# A nanobody against a mobile element protein

The target is a mobile element protein from Pseudomonadota, or possibly one domain of it.

Target sequence: MDNATLIGIDLGKHTFHLHGQDSKGKAVFRKKLSRKQLIEFFSIFHACTIVMEACAGLHYMARKLATFGHMVNLISPQFVRPFVK

Starting nanobody, numbered sequentially along the chain: EVQLVESGGGLVQAGESLRLSCAASGSISSINLVGWYRQPPGKQREGVAAIDSDDDISYAESVKGRFAISKANAKNTVYLQMNSLRPEDTAVYYCKVVRDGVTYWGQGTQVTVSS

Predicted structure:
Amino acid sequence: MDNATLIGIDLGKHTFHLHGQDSKGKAVFRKKLSRKQLIEFFSIFHACTIVMEACAGLHYMARKLATFGHMVNLISPQFVRPFVK
Amino acid sequence: EVQLVESGGGLVQAGESLRLSCAASGSISSINLVGWYRQPPGKQREGVAAIDSDDDISYAESVKGRFAISKANAKNTVYLQMNSLRPEDTAVYYCKVVRDGVTYWGQGTQVTVSS
């Protein structure tokens, strides 16, 4: 988990689904987090690139995660690819 | 621009306590994130504790219940109280500040916990 450099975040019904890749594109973890847990996770996680859906209500979260030092990209849901296990 | 200086590290026995301090050259009251990271020997730097701009506090699971982060804005200082220290807590501890998306690191202070 500590070697992830890119983390994709998908919205679930009540949770966020995290998919971490290392610098070589290898899948290194998957996690399900609440909104509070998401903020806690990224407040102590090393600076990385975050890719998440450009959905209503996520602009605040993207801004908050960027203030923690991460590179946050909002993209259309149709371009969010699942990470290879 | 922010300069950070850590102090309070040292050699202690397992079960003892240490308090780390991080003095910042600029105000920390308007900072996005302040926190502590550590780099154990031969390992990658890992997050330990952080306080965000909403004063919400987060800890790594390995230190919950043993470590406490705090800050004194009037003194531009961040603290890490480390209780019940274990040999696996041995690391160089770094203070981190994020201001306007820019990350600043201190030089680090060594903490060594012997069994």

All structures and binding effects described here come from computed models of the complex, and none is measured.

## Trial 1: Ser58Trp + Val98Lys

Introducing Ser58Trp + Val98Lys brings a large decline in predicted binding. In the starting nanobody, Ser58 of CDR2 packs against target Glu40 and hydrogen-bonds to target Ser43, while Val98 of CDR3 rests on target Phe68. The variant has no reliable modelled placement. Either added bulk at 58 or a charge beside the aromatic ring could be responsible.

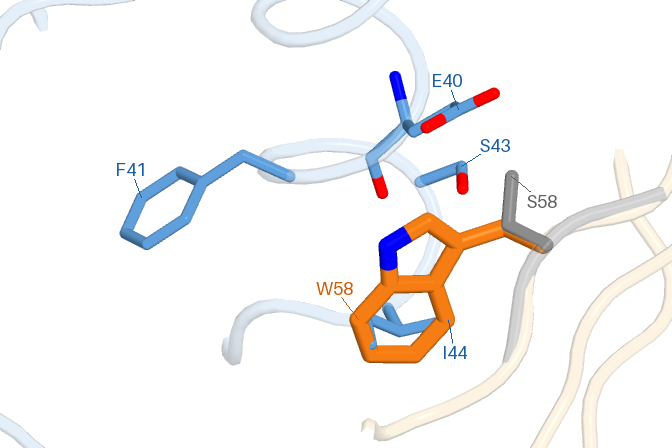
Ser58Trp overlaid on the parent's pose near target Glu40, Phe41, Ser43 and Ile44, with the old side chain gray, the new one orange and target residues blue. Only one of the repeated predictions is pictured each time, with dashes for its possible hydrogen bonds; the description keeps to bonds found in a majority of the models.

## Trial 2: Ser58Asn

Predicted affinity after Ser58Asn is reduced. Asparagine can form hydrogen bonds, as serine does with target Ser43, but it is longer and differently shaped. The model settles on no dependable arrangement, so the contacts offer no explanation.

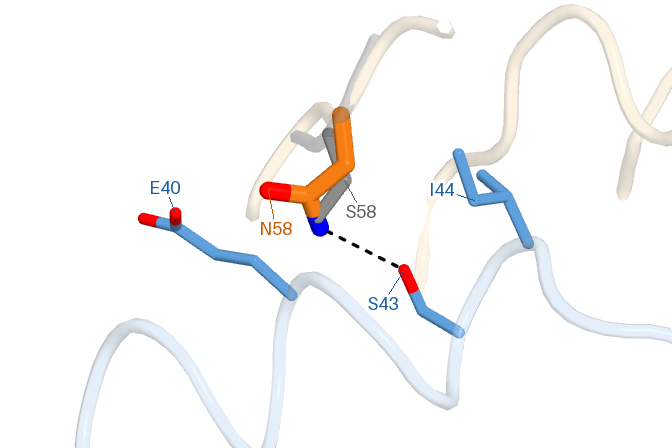
Ser58Asn beside target Glu40, Ser43 and Ile44.

## Trial 3: Asp100Gly

With Asp100Gly, modelled binding appears essentially unaffected. Neither residue at this CDR3 position holds a steady contact with the target, which suggests that the carboxylate contributes little. The starting sequence remains the parent.

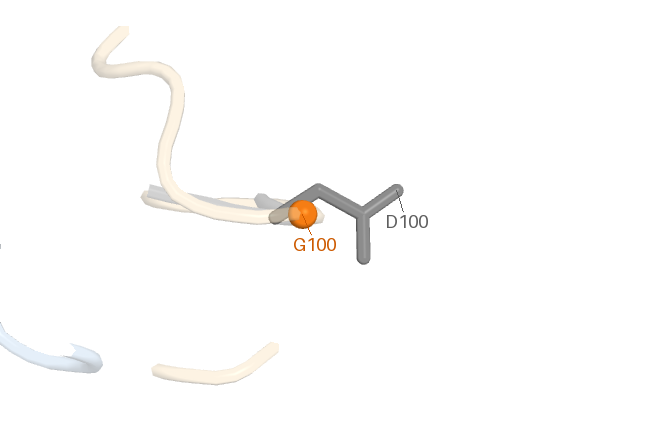
Asp100Gly, with no target residue near enough to be drawn.

## Trial 4: Thr103Ile

Thr103Ile boosts predicted binding. Threonine in this CDR3 position only grazes Gly69, in a target loop, whereas isoleucine packs against it. Glycine has no side chain, so a neighbor can lie directly on its backbone, and isoleucine probably supplies the extra nonpolar reach to do so. This variant becomes the parent sequence.

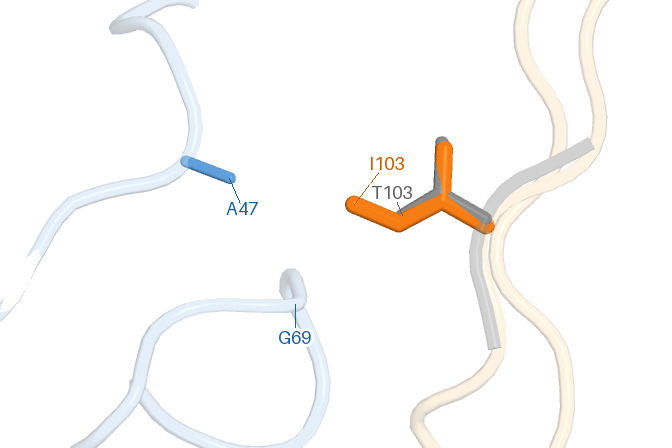
Thr103Ile near target Ala47 and Gly69.

## Trial 5: Ile103Phe

For Ile103Phe, the computed affinity is much worse. The isoleucine that covers target Gly69 gives way to a rigid ring, and the complex can no longer be modelled with confidence. Both side chains are hydrophobic, so size or shape is the likely difficulty. Ile103 stays.

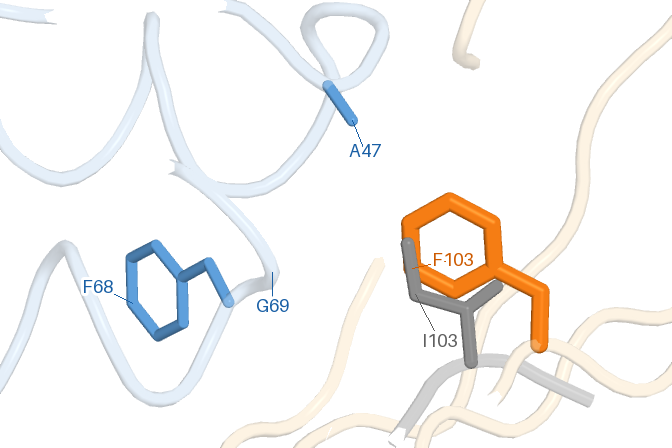
Ile103Phe near target Ala47, Phe68 and Gly69.

## Trial 6: Asp52Lys

Introducing Asp52Lys brings a decline in predicted binding. Asp52 of CDR2 forms a salt bridge with target Lys64 and packs on target Phe68. Lysine keeps the Phe68 contact and also reaches target Ile39 and Ser43, but the bridge is gone. The added packing apparently cannot make up for reversing the charge opposite a target lysine.

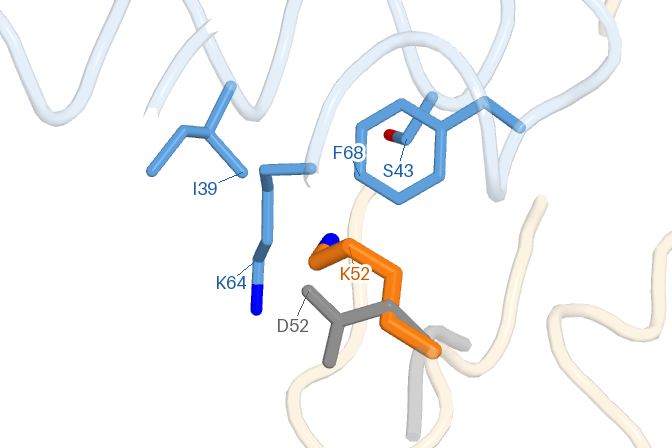
Asp52Lys among target Ile39, Ser43, Lys64 and Phe68.

## Trial 7: Ser58Tyr

Predicted affinity after Ser58Tyr is reduced. The ring lies against target Ile39, Glu40 and Ser43 but gives up serine's hydrogen bond to Ser43. Elsewhere, the nanobody's own Lys64 gains a salt bridge to target Glu40, while its Leu33 loses contact with Ser43. The bulkier residue may shift the fit around Ser43, at a cost that the new contacts do not repay.

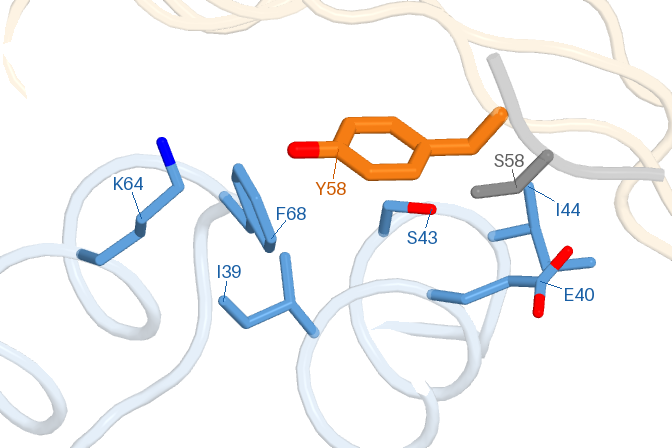
Ser58Tyr with target Ile39, Glu40, Ser43, Ile44, Lys64 and Phe68.

## Trial 8: Tyr59Phe

With Tyr59Phe, modelled binding appears about the same. Both rings at this CDR2 position merely brush target Ile44, so the hydroxyl seems to matter little for recognition. The parent sequence keeps Tyr59.

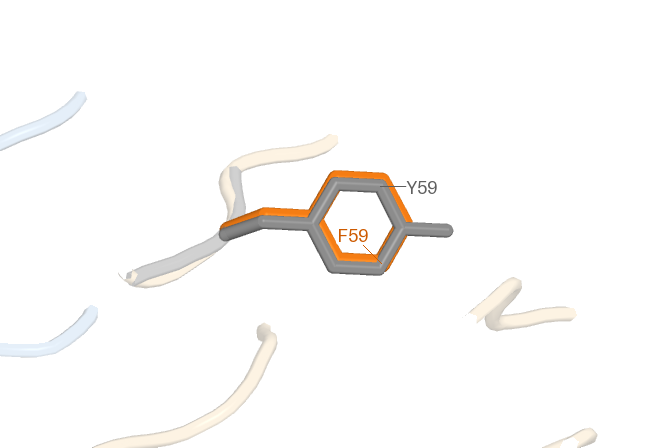
Tyr59Phe, with no target residue close enough to be shown.

## Trial 9: Lys96Trp + Ile103Leu

Lys96Trp + Ile103Leu sharply reduces predicted binding. In the parent's CDR3, Lys96 lightly touches target Phe45 and Phe68, and Ile103 packs on target Gly69. The variant yields no trustworthy pose. Tryptophan may crowd the two phenylalanines, or leucine's different branching may suit Gly69 poorly, but the paired changes cannot be judged separately.

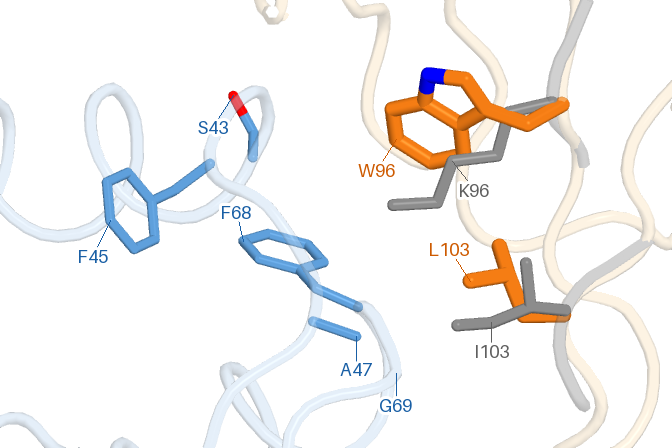
Lys96Trp + Ile103Leu overlaid on the parent's pose near target Ser43, Phe45, Ala47, Phe68 and Gly69.

## Trial 10: Leu33Val + Lys96Leu

For Leu33Val + Lys96Leu, the computed affinity is much worse. Leu33 of CDR1 packs on target Ser43 and Phe68, and the shorter valine may fail to span them. Leucine at 96 removes a charge from beside target Phe45 and Phe68. No convincing complex emerges, and although both failed-to-dock pairs involving Lys96 invite caution there, neither isolates its role.

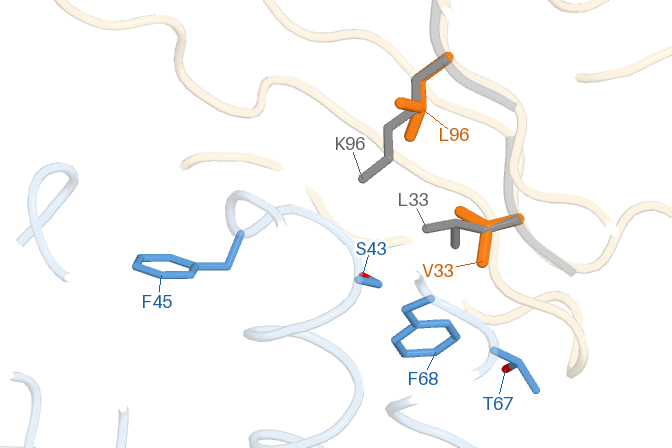
Leu33Val + Lys96Leu overlaid on the parent's pose near target Ser43, Phe45, Thr67 and Phe68.

## Trial 11: Leu33Tyr + Ser58Asn

Introducing Leu33Tyr + Ser58Asn brings a large improvement in predicted binding. Tyr33 retains leucine's packing on target Ser43 and Phe68 and adds a hydrogen bond to the Ser43 backbone. Tyrosine suits such a site, offering a ring for an aromatic neighbor and a hydroxyl for an exposed peptide group. Asn58 preserves serine's packing on target Glu40 and its hydrogen bond to Ser43.

The surrounding interface also adjusts. Nanobody Lys96 gains a hydrogen bond to the backbone of target Phe68, and Val98 adds contacts with target Thr67 and Gly69. Nanobody Tyr37 loses its bond to the backbone of target Ile44, and Ala50 leaves Ser43.

Because Ser58Asn alone was unfavorable in trial 2, Tyr33 is the more plausible source of the gain, although it is not tested alone and the two may cooperate. Both changes enter the parent sequence.

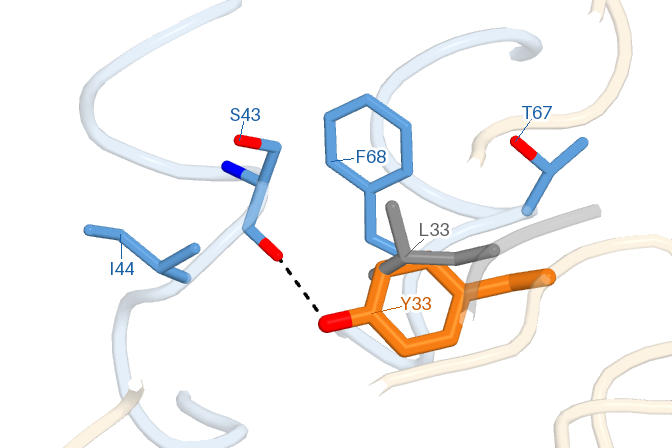
Leu33Tyr with target Ser43, Ile44, Thr67 and Phe68.

## Trial 12: Asn58Asp

Predicted affinity after Asn58Asp is greatly reduced. Aspartate still packs on target Glu40 and hydrogen-bonds to target Ser43, but it places a negative charge close to that glutamate. Since asparagine and aspartate are nearly the same shape, repulsion is the likely cause. Asn58 stays.

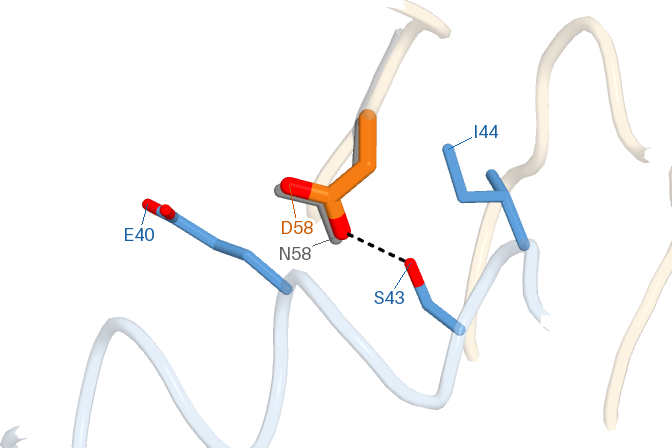
Asn58Asp beside target Glu40, Ser43 and Ile44.

## Trial 13: Asn32Ser + Tyr33Leu

With Asn32Ser + Tyr33Leu, modelled binding appears greatly diminished. Ser32 in CDR1 keeps asparagine's contact with target Thr67 and adds a hydrogen bond to its backbone. Leu33 holds on to target Phe68 but loses both the packing and the hydrogen bond at target Ser43. Nanobody Tyr37 regains its bond to target Ile44, while Val98 loses Thr67. The result fits an important role for Tyr33, though Ser32 may share responsibility.

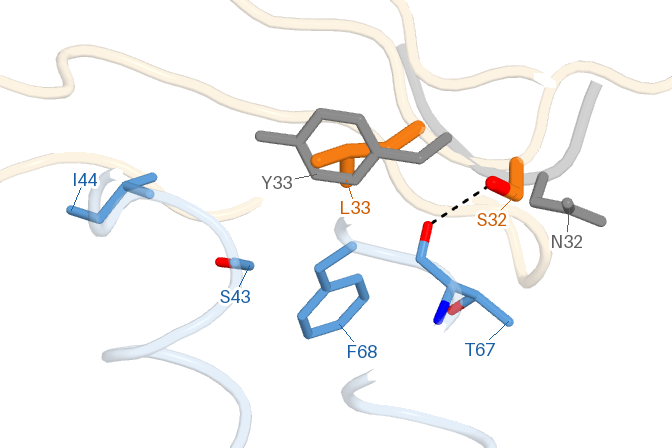
Asn32Ser + Tyr33Leu near target Ser43, Ile44, Thr67 and Phe68.

## Trial 14: Tyr59Val + Val98His

Tyr59Val + Val98His sharply reduces predicted binding. In the parent, Tyr59 scarcely meets target Ile44, whereas Val98 nestles against target Thr67, Phe68 and Gly69. The variant's placement is too uncertain to interpret. A larger, polar histidine may fit poorly where valine sat, but losing the ring at 59 could also unsettle the nanobody.

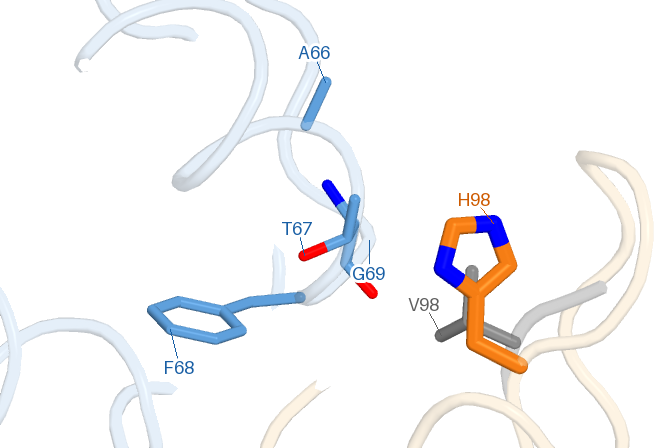
Val98His near target Ala66, Thr67, Phe68 and Gly69.

## Trial 15: Ser53Ala

For Ser53Ala, the computed affinity is maintained. Ser53 of CDR2 has only glancing contact with target Lys64 and Thr67, and alanine has no lasting contact at all. The hydroxyl appears dispensable, but with nothing gained the parent sequence stands.

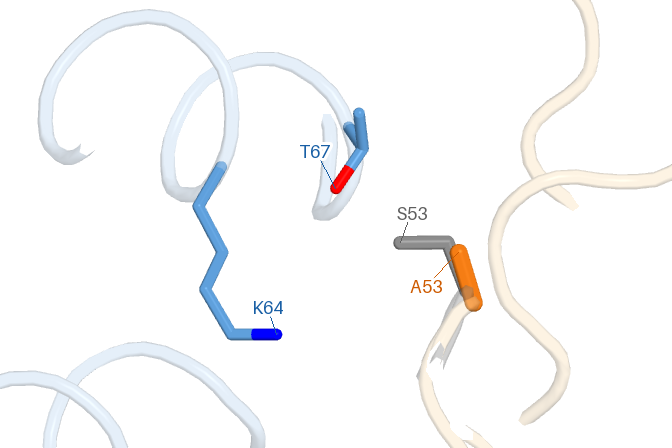
Ser53Ala near target Lys64 and Thr67.

## Trial 16: Ile103Thr

Introducing Ile103Thr brings a decline in predicted binding. Restoring threonine weakens the packing on target Gly69 to a faint touch. This mirrors trial 4 and indicates that isoleucine still helps with Tyr33 and Asn58 in place, so it is retained.

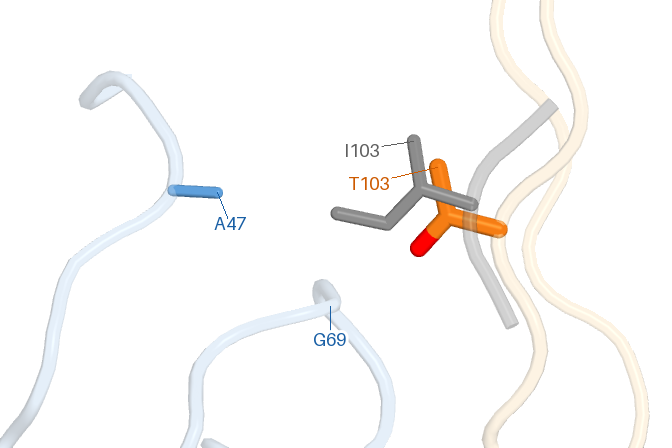
Ile103Thr near target Ala47 and Gly69.

## Trial 17: Asp55Gly

Predicted affinity after Asp55Gly is essentially unchanged. Neither residue at this CDR2 position engages the target steadily. The neighboring nanobody Asp54 gains a hydrogen bond to target Tyr60, but no clear benefit follows, and the change is not carried forward.

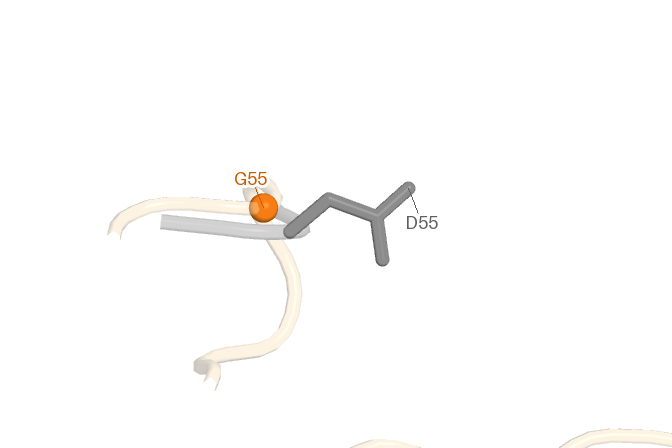
Asp55Gly, with no target residue within drawing range.

## Trial 18: Asp56Trp

With Asp56Trp, modelled binding appears enhanced. Asp56 of CDR2 has no steady target contact, whereas tryptophan packs across the helical target residues Ile39, Glu40 and Ser43. The broad indole probably helps by covering isoleucine and the nonpolar part of the glutamate side chain.

Nanobody Ala50 returns to target Ser43, and Asn58 gains a hydrogen bond to the Glu40 backbone. These gains evidently outweigh the loss of Asp52's packing on target Phe68 and of Asp54's salt bridge to target Lys64. The change is kept.

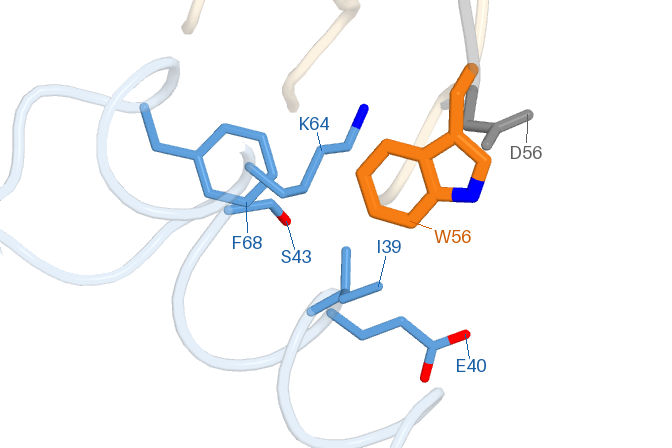
Asp56Trp with target Ile39, Glu40, Ser43, Lys64 and Phe68.

## The best design and what the target favors

The best design carries Leu33Tyr + Asp56Trp + Ser58Asn + Thr103Ile. Its interface is modelled with confidence, and its predicted binding is far better than that of the starting nanobody.

Final sequence: EVQLVESGGGLVQAGESLRLSCAASGSISSINYVGWYRQPPGKQREGVAAIDSDDWINYAESVKGRFAISKANAKNTVYLQMNSLRPEDTAVYYCKVVRDGVIYWGQGTQVTVSS

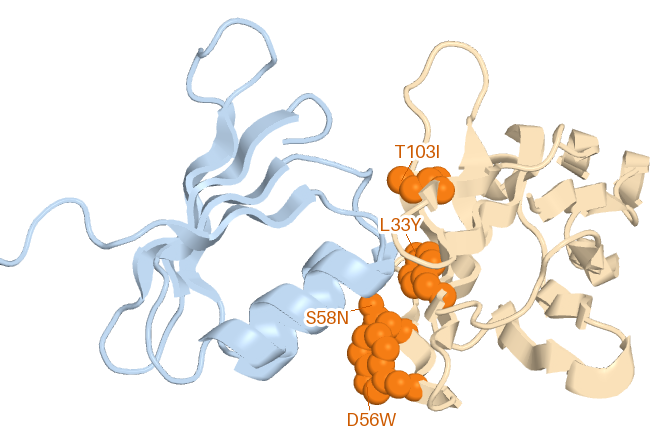
The final complex, with the target pale blue, the nanobody pale orange and the side chains that differ from the start as orange spheres.

The predictions favor a binder that joins two target patches, Ile39 to Phe45 and Lys64 to Gly69. Tyrosine at nanobody position 33 links them by packing on Phe68 and bonding to the Ser43 backbone. On the first patch, the models favor tryptophan at 56 and, alongside Tyr33, a small neutral hydrogen-bonding residue such as asparagine at 58. Framework Tyr37 and Gly47 add hydrogen bonds to the backbone of target Phe45 and Ile44, respectively.

On the second patch, the predictions favor an acidic residue at 52 opposite target Lys64, and isoleucine at 103 against Gly69. Nanobody Asn32, Lys96 and Val98 complete the contacts along target Thr67 to Gly69 and are prudent to keep, although they were changed only in pairs. Positions 53, 55 and 100 tolerate the smaller residues tried, and 59 accepts phenylalanine.

The models disfavor a negative charge at 58 beside target Glu40, a positive charge at 52 facing target Lys64, and bulky rings at 58 or 103. Added contact area appears to pay when it reaches unused surface while preserving the hydrogen bonds to target Ser43 and the salt bridge from nanobody Asp52.